The starting design was an 87-residue minibinder modelled against a DUF2017 domain-containing protein from Pseudonocardiaceae.

Target: MSSAGAEVRGLAERLVKVVRRDDVEGLSALLTRVVSPPDDRLYEPVLAELVTAVVRELRRDDADEGQPRGTYTADLVDADHNDVPIDEVDPALRAVLRAVLAQLNGDVDDARFQLSLVAADPEPLARLDALWHALLWVSVLDDSATDRGADPN

Starting design: SRFRRNYYKLIKRRREYLEKVLEEMEEDNEDYEAKKLLLRFAERQIKEAEEEGGDEIKLIIEIPRKGGKRTKTIDYNNGDLEVEIEN

Here is the predicted structure of the unmutated complex.
């Protein structure tokens, strides 16, 4: 494990913790760090670690329910349950969704490619959108696992 | 029991915190521009959450399992808790 890899995982873990703890000061400090030189170089790896955390949470029940038989798929729907074409959604959401699906299905290279697209976006709000989507996803999934019976075994 | 995370409250508290910090921060502080960016981000997130007529977009992940499919549904627009749908 490289020193840079440990730093990236530490940042991703702290981001998740401050969101879960509703730690506004900590969250603001970490977000400032990730969008500001020189640590903005860590944006893409941190986003990738968050995607890995999402995948881990989505697969949490595999031991209890058996391994998937086939390929993970995803659909986007609106409030009326009509399909929403993925090409019509916000690029940040699209990149995170595609990265998660690729990684769920074992295609790490495609996952990395999808995240590289948003990391190259010159608009910092778009990069923050992607980071935020991943953070919320991890937080929602983690809260769901924690709330499933008071003591998940 | 399952409790829904209050995403909207977190964003509003972030906006309030950043406003306070920026009010007290000198404009030549090395973090000033980043904090302004984060404030604009929080303000946009609040505006989007309050807009009427925005379509709710849900993510449905299908997991093929023995005996059928399991699905997980995430209300991605609002950052609300995951809703699972059994096959």
């Amino acid at each position: 494990m490289s020193s840079a890899g440990a730093e990236v995982r530490g940042l991703a873990e702290r981001l998740v913790k401050v969101v879960r703890r509703d730690d506004v000061e900590g969250l603001s400090a970490l977000l400032t760090r990730v969008v500001s030189p020189p640590d903005d170089r860590l944006y893409e790896p941190v986003l990738a670690e968050l995607v890995t955390a999402v995948v881990r949470e989505l697969r949490r029940d595999d031991a209890d329910e058996g391994q998937p038989r086939g390929t993970y798929t995803a659909d986007l729907v609106d409030a009326d349950h009509n399909d929403v074409p993925i090409d019509e959604v916000d690029p940040a959401l699209r990149a995170v969704l595609r990265a998660v699906l690729a990684q769920l299905n074992g295609d790490v290279d495609d996952a990395r490619f999808q995240l590289s697209l948003v990391a190259a976006d010159p608009e910092p709000l778009a990069r923050l959108d992607a980071l935020w989507h991943a953070l919320l996803w991890v937080s929602v999934l983690d809260d769901s696992a924690t709330d499933r019976g008071a003591d998940p075994n | 029991s399952r409790f829904r995370r209050n995403y909207y409250k977190l964003i509003k508290r972030r906006r309030e915190y950043l406003e306070k910090v920026l009010e007290e921060m000198e404009e030549d502080n090395e973090d000033y521009e980043a904090k302004k960016l984060l404030l604009r981000f929080a303000e946009r997130q609040i505006k989007e959450a309050e807009e009427e007529g925005g379509d709710e977009i849900k993510l449905i992940i299908e997991i093929p399992r023995k005996g059928g499919k399991r699905t997980k549904t995430i209300d991605y627009n609002n950052g609300d808790l995951e809703v699972e749908i059994e096959n």

The binder's first two helices lay against a helical face of the target that included V24, T32, L128 and W132. Its second strand paired edge to edge with the target strand running from T73 to V77, while its third and fourth strands reached target L93, W137 and V140.

All structures, and every gain, loss or lack of change described here, were computed rather than measured. Each design was made from, and compared with, the best one so far, called the template.

## Design 1: Y76->F

Binder Y76, on the third strand, rested against target L93 and W137. For Y76->F, the model expected binding to hold. The phenylalanine kept target W137 and exchanged L93 for V140, suggesting that the hydroxyl was dispensable. The edit was not kept.

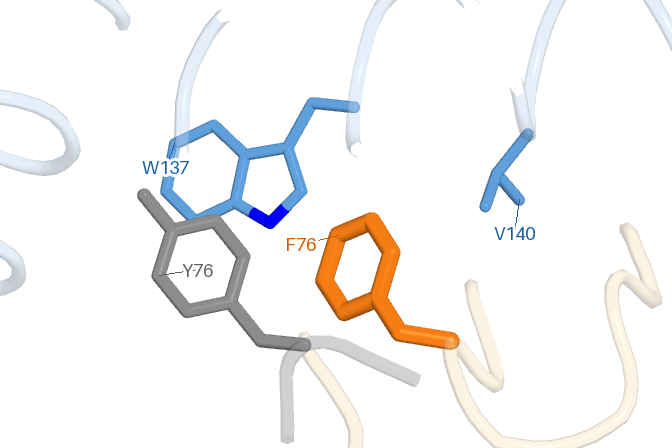
Y76->F near target W137 and V140, with the old binder overlaid on the new pose, the old side chain gray, the new one orange and target residues blue. In every panel, a dashed line is a polar contact in that particular model; only those that persist from model to model count as bonds in the text.

## Design 2: P64->R

Binder P64, ending the second strand, made a backbone hydrogen bond with target R69 and touched R69, G70 and T71. Taken alone, P64->R was predicted to tighten binding, and the variant became the template.

R64 formed a backbone hydrogen bond with target T73 and a salt bridge with target D75. The pose shifted and the strand pairing slid by two residues, so that binder I60 paired with target V77 instead of D75. Proline has no backbone NH to donate, so replacing it probably favored the new pairing, with the positive charge perhaps adding support.

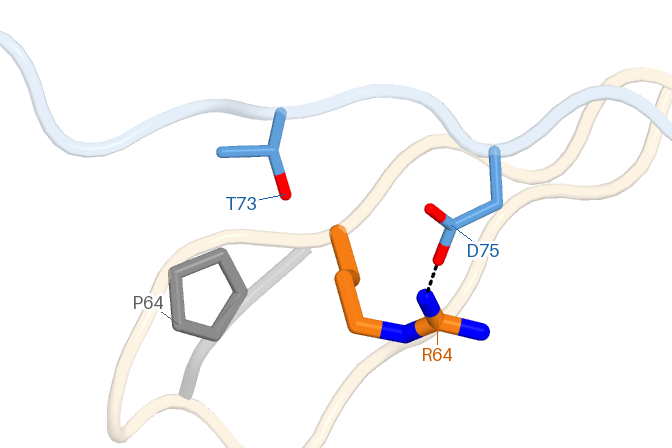
P64->R with target T73 and D75, the old binder overlaid on the new pose.

## Design 3: I74->W

Binder I74, on the third strand, touched target W137. Once I74->W was introduced, the modelled interaction weakened, and the edit was dropped. The tryptophan reached target L136 as well as W137, but binder L10 lost target D22 and W132. The bulky ring may have disturbed the seating of the first helix.

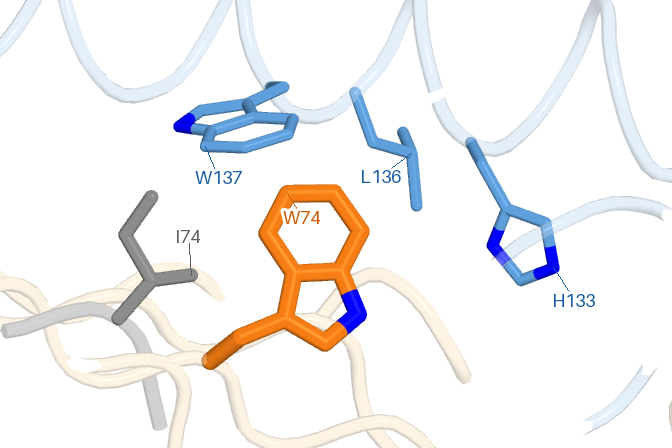
I74->W with target H133, L136 and W137.

## Design 4: F3->Y and R14->F

Binder F3, on the first strand, touched target S144, while R14, in the first helix, lay against target V24, L27 and W132. The pair seemed to leave predicted affinity intact and was not retained. Y3 added target V140 and a hydrogen bond to D143, and F14 traded target W132 for S28 and L31. Contacts lost by the binder's second helix may have offset these gains.

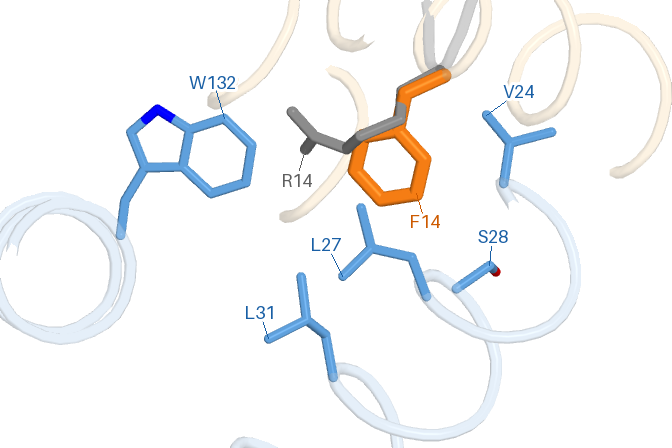
R14->F with target V24, L27, S28, L31 and W132.

## Design 5: Y76->I

In the template, binder Y76 touched target L93 and H133 and hydrogen-bonded to H133 and W137. With Y76->I, binding was expected to stay level, and the template stood. Isoleucine kept only target L93, implying that the tyrosine's hydrogen bonds contributed little overall.

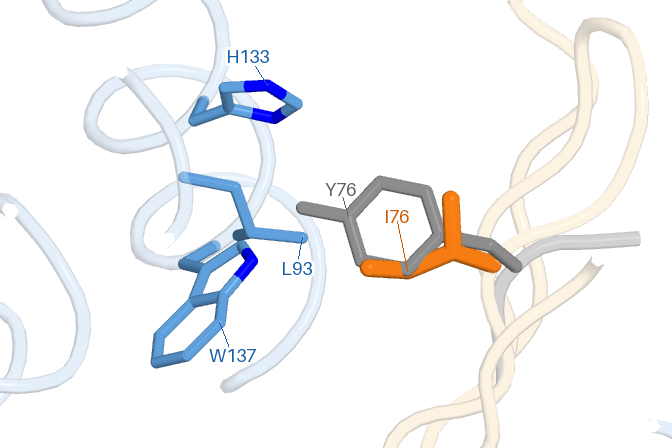
Y76->I with target L93, H133 and W137.

## Design 6: T73->I and D75->I

Binder T73 and D75, on the third strand, had no lasting contact with the target. The double variant was predicted to bind more tightly and became the template, with R64 carried along.

Binder I73 now met target W137, and I75 met target L93. Isoleucine suits a strand and probably covered this hydrophobic patch better than the polar residues had. Neither edit was tried alone, so the gain belonged to the pair.

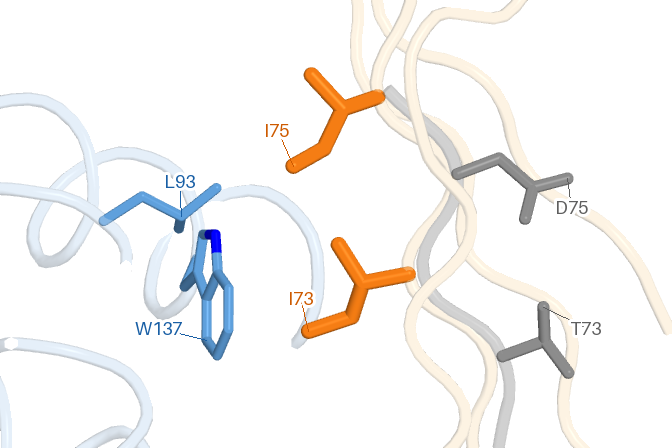
T73->I and D75->I with target L93 and W137, the old binder overlaid on the new pose.

## Design 7: R14->F and Q45->S

Binder R14 contacted target L27 and W132, and Q45, in the second helix, grazed the same tryptophan. Once both edits were introduced, the computed interaction persisted unaltered, and neither was kept. F14 lay against target V24, L27, S28 and L31, while S45 found no stable partner. One patch of contact apparently substituted for another.

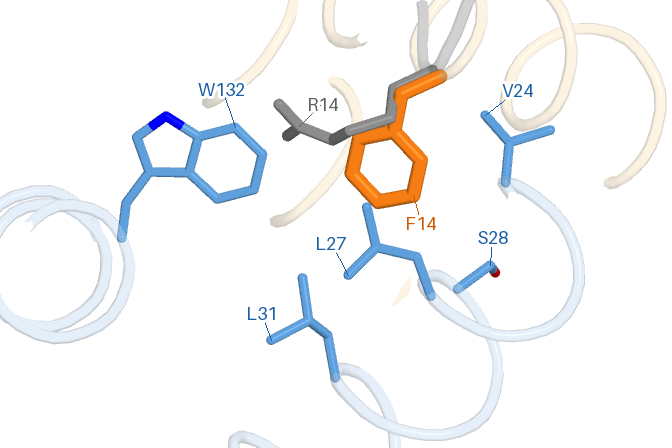
R14->F with target V24, L27, S28, L31 and W132.

## Design 8: R65->T

Binder loop residue R65 formed a salt bridge with target D62, touched P68 and R69, and hydrogen-bonded to Y72. R65->T seemed to preserve predicted affinity and was not adopted. Threonine touched target Y72 and hydrogen-bonded to the backbone of target T71, perhaps compensating for the salt bridge.

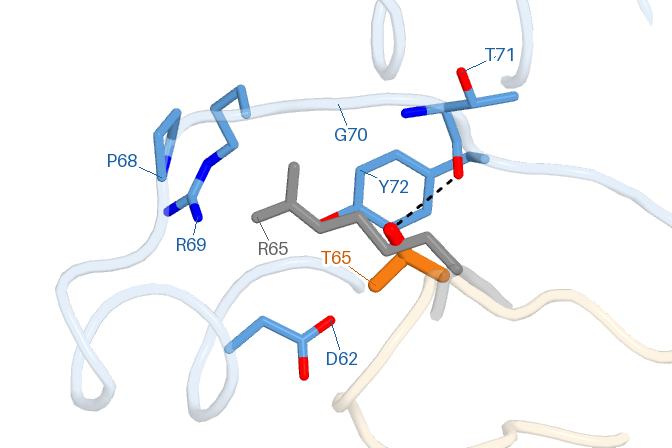
R65->T with target D62 and P68 through Y72.

## Design 9: L37->G and G67->L

Binder L37, in the second helix, sat among target V35, P124, L125 and L128, whereas loop residue G67 had no regular partner. For these edits, the model expected binding to hold, and the template remained. G37 only brushed target L125 and L128, and L67 made no lasting contact. The contacts did not explain why losing the leucine cost so little.

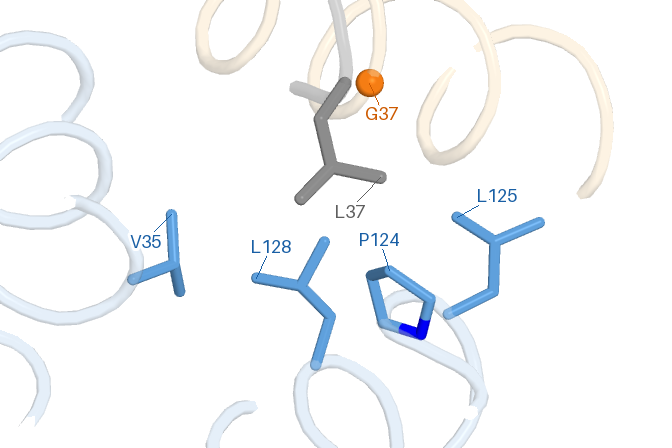
L37->G with target V35, P124, L125 and L128.

## Design 10: R14->G and F41->V

Binder R14 touched target L27 and W132, and F41, in the second helix, covered target L125, L128, D129 and W132. By prediction, the variant might well bind as tightly as the template, which stayed in place. G14 merely grazed target V24, and V41 kept only target L128. New hydrogen bonds from binder Y7 to target L136 and S139 may have made up the difference.

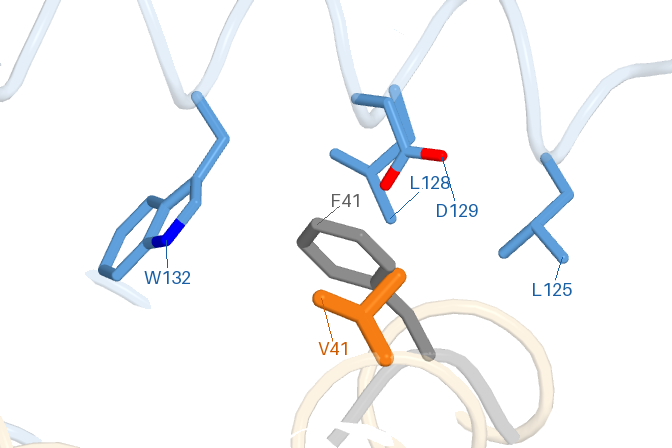
F41->V with target L125, L128, D129 and W132.

## Design 11: R14->F and E62->D

Binder R14 lay on target L27 and W132, while E62 paired through its backbone with target D75, close to that residue's like charge. With both edits in place, the modelled interaction was essentially unchanged, and neither was carried forward. F14 again met target V24, L27, S28 and L31. Binder D62 preserved both the backbone bond and the negative charge, so it probably changed little.

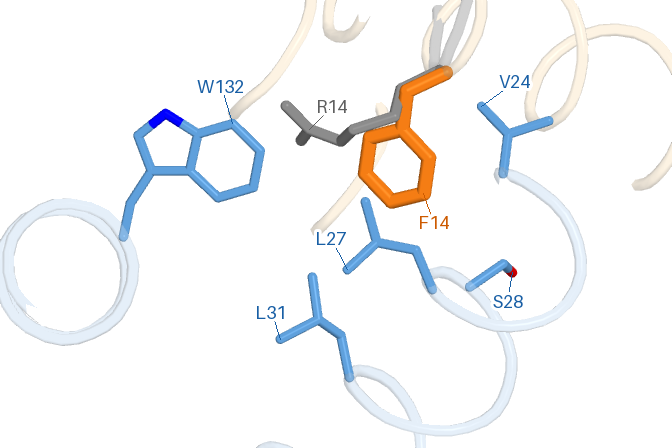
R14->F with target V24, L27, S28, L31 and W132.

## Design 12: D31->T

Binder D31, in the second helix, leaned on target T32. D31->T appeared to leave computed affinity intact and was set aside. Threonine made the same contact, which suggested that it did not depend on charge.

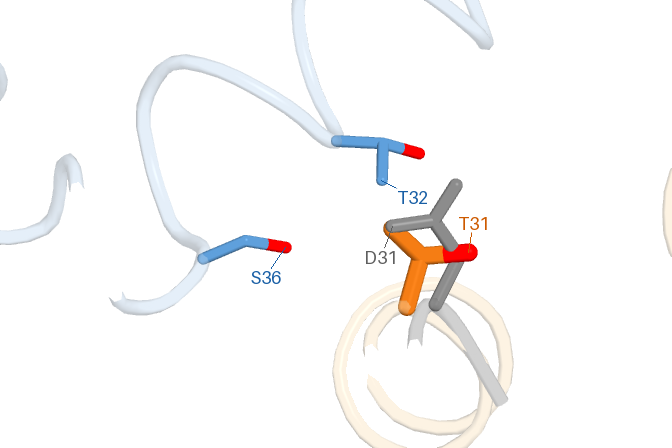
D31->T with target T32 and S36.

## Design 13: I73->V and N87->V

Binder I73 rested on target W137, and the terminal N87 had no stable contact. For this pair, the model expected no real change in binding, so the template stood. V73 still reached target W137 and V87 remained unengaged, while binder I75 lost target L93. A smaller branched hydrophobic residue seemed sufficient at position 73.

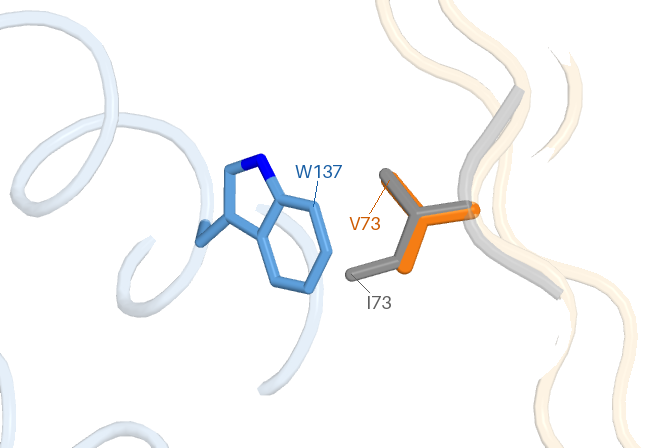
I73->V with target W137.

## Design 14: R40->K

Binder R40, in the second helix, only skimmed target E123 and L125. Taken alone, the R40->K variant was predicted to bind about as tightly as the template and did not replace it. Lysine settled against target L125, and probably behaved much like arginine because it too is long and positive.

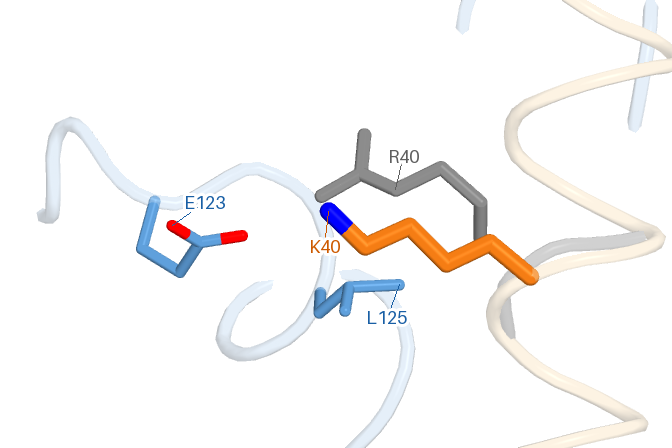
R40->K with target E123 and L125.

## Design 15: F3->Y

Binder F3 now lay along target V140, D143, S144 and D147. Once F3->Y was introduced, the predicted interaction held steady, and the edit was not kept. Tyrosine touched the same four residues, so its hydroxyl apparently added little.

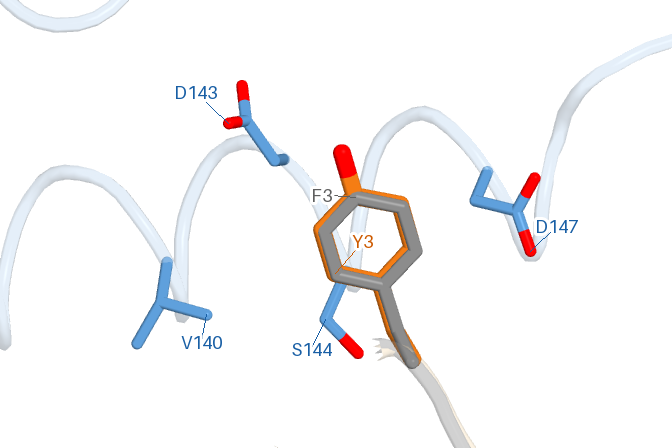
F3->Y with target V140, D143, S144 and D147.

## Design 16: R14->L and Y17->N

Binder R14 contacted target L27 and W132, and Y17, a helical turn away, covered target V24, E25 and S28. Together the edits seemed to leave predicted affinity intact, and the template remained. L14 touched target S28, while N17 kept target V24 and hydrogen-bonded to S28. These contacts may have compensated for the missing ring.

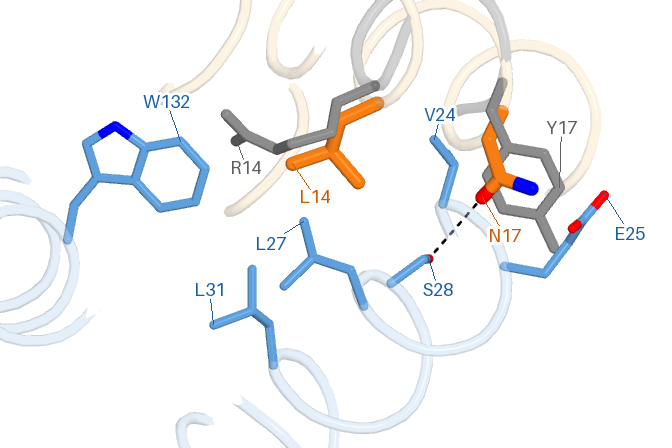
R14->L and Y17->N with target V24, E25, L27, S28, L31 and W132.

## Design 17: R13->F and V83->L

Binder R13, in the first helix, hydrogen-bonded to the backbone of target D22 and touched V24. Binder V83, on the fourth strand, met target V140, L141 and S144. For these edits, the model expected binding to fall, and both were dropped.

F13 made no lasting contact, L83 lost target S144, and binder R5 lost its hydrogen bonds to the backbone of target V19 and R20. Phenylalanine cannot replace arginine's side-chain hydrogen bonds, a plausible cause, although neither edit was tested separately.

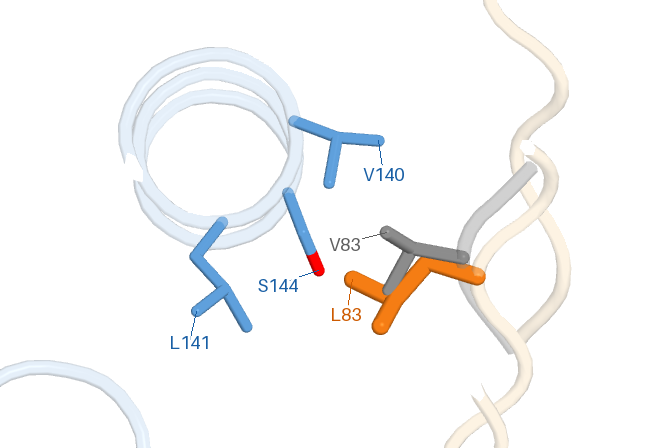
V83->L with target V140, L141 and S144.

## Design 18: Y7->F and L10->K

In the binder's first helix, Y7 touched target L136 and V140 and hydrogen-bonded to the V140 backbone, while L10 rested on target W132. The variant was predicted to bind less tightly than the template and was discarded.

F7 moved to target V24 and W132, and K10 to target D22 and V24, hydrogen-bonding to the D22 backbone. Binder F3 lost target V140 and D143. Removing the hydroxyl, placing a charge at a hydrophobic contact, or both may have unseated this region.

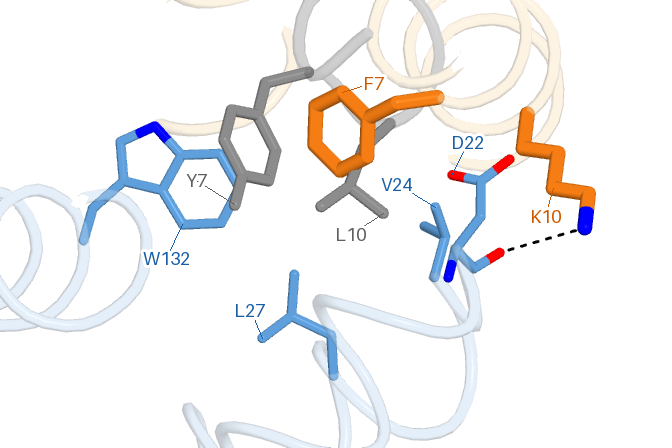
Y7->F and L10->K with target D22, V24, L27 and W132, the old binder overlaid on the new pose.

## Design 19: Y17->N

Binder Y17 lay across target V24, E25 and S28. Once Y17->N was introduced by itself, the modelled interaction weakened, and the edit was rejected. N17 had no stable contact, and binder F3 lost target D143 and S144. Because the same edit had been tolerated alongside R14->L, asparagine's ability to engage the target probably depended on its neighbor at position 14.

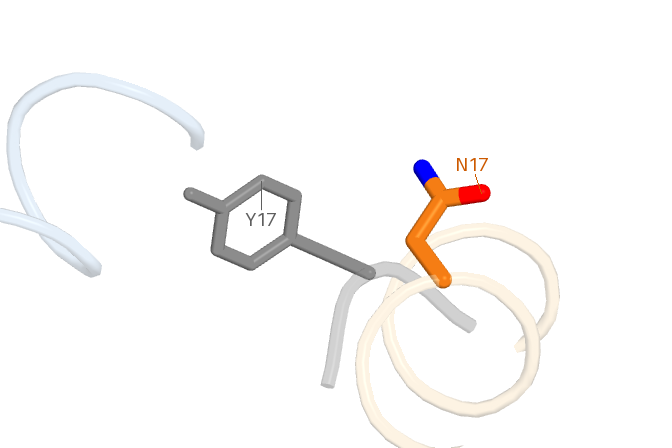
Y17->N, the old binder overlaid on the new pose, with no target residue close enough to be drawn.

## The final design and what the target favors

The overall best was design 6, which carried P64->R, T73->I and D75->I. It was predicted to bind far better than the starting design, and its interface was modelled with confidence.

Final design: SRFRRNYYKLIKRRREYLEKVLEEMEEDNEDYEAKKLLLRFAERQIKEAEEEGGDEIKLIIEIRRKGGKRTKIIIYNNGDLEVEIEN

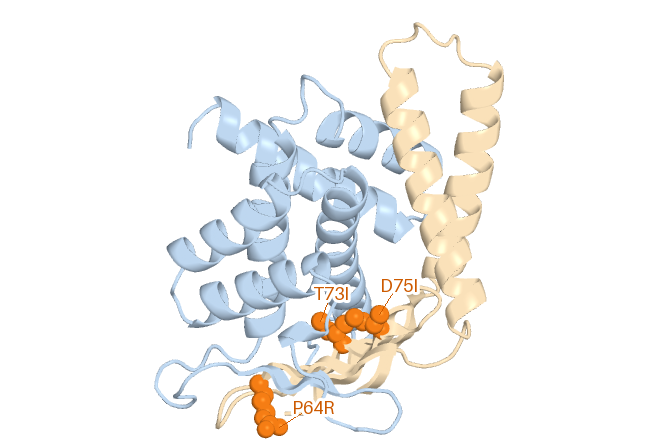
The final complex, with the target pale blue, the binder pale orange and side chains that differ from the start as orange spheres.

The predictions favored a binder whose second strand paired through positions 60, 62 and 64 with target V77, D75 and T73. Arginine at 64 supplied both a backbone NH and a charge complementary to target D75. They also favored branched hydrophobic residues at binder 73 and 75, as a pair facing target W137 and L93, although valine was tolerated at 73 and the L93 contact was not always needed.

On the first helix, the predictions favored keeping Y7 and R13 to hydrogen-bond with the target backbone, L10 against target W132, and Y17 over target V24, E25 and S28. Of these, only Y17 was edited alone. Binder positions 3, 14, 31, 37, 40, 41, 65 and 76 accepted the substitutions tried, some only tested in pairs, without predicted gain. The choices to avoid were proline at 64, tryptophan at 74, asparagine at 17 while R14 remained, and the combinations R13->F with V83->L and Y7->F with L10->K.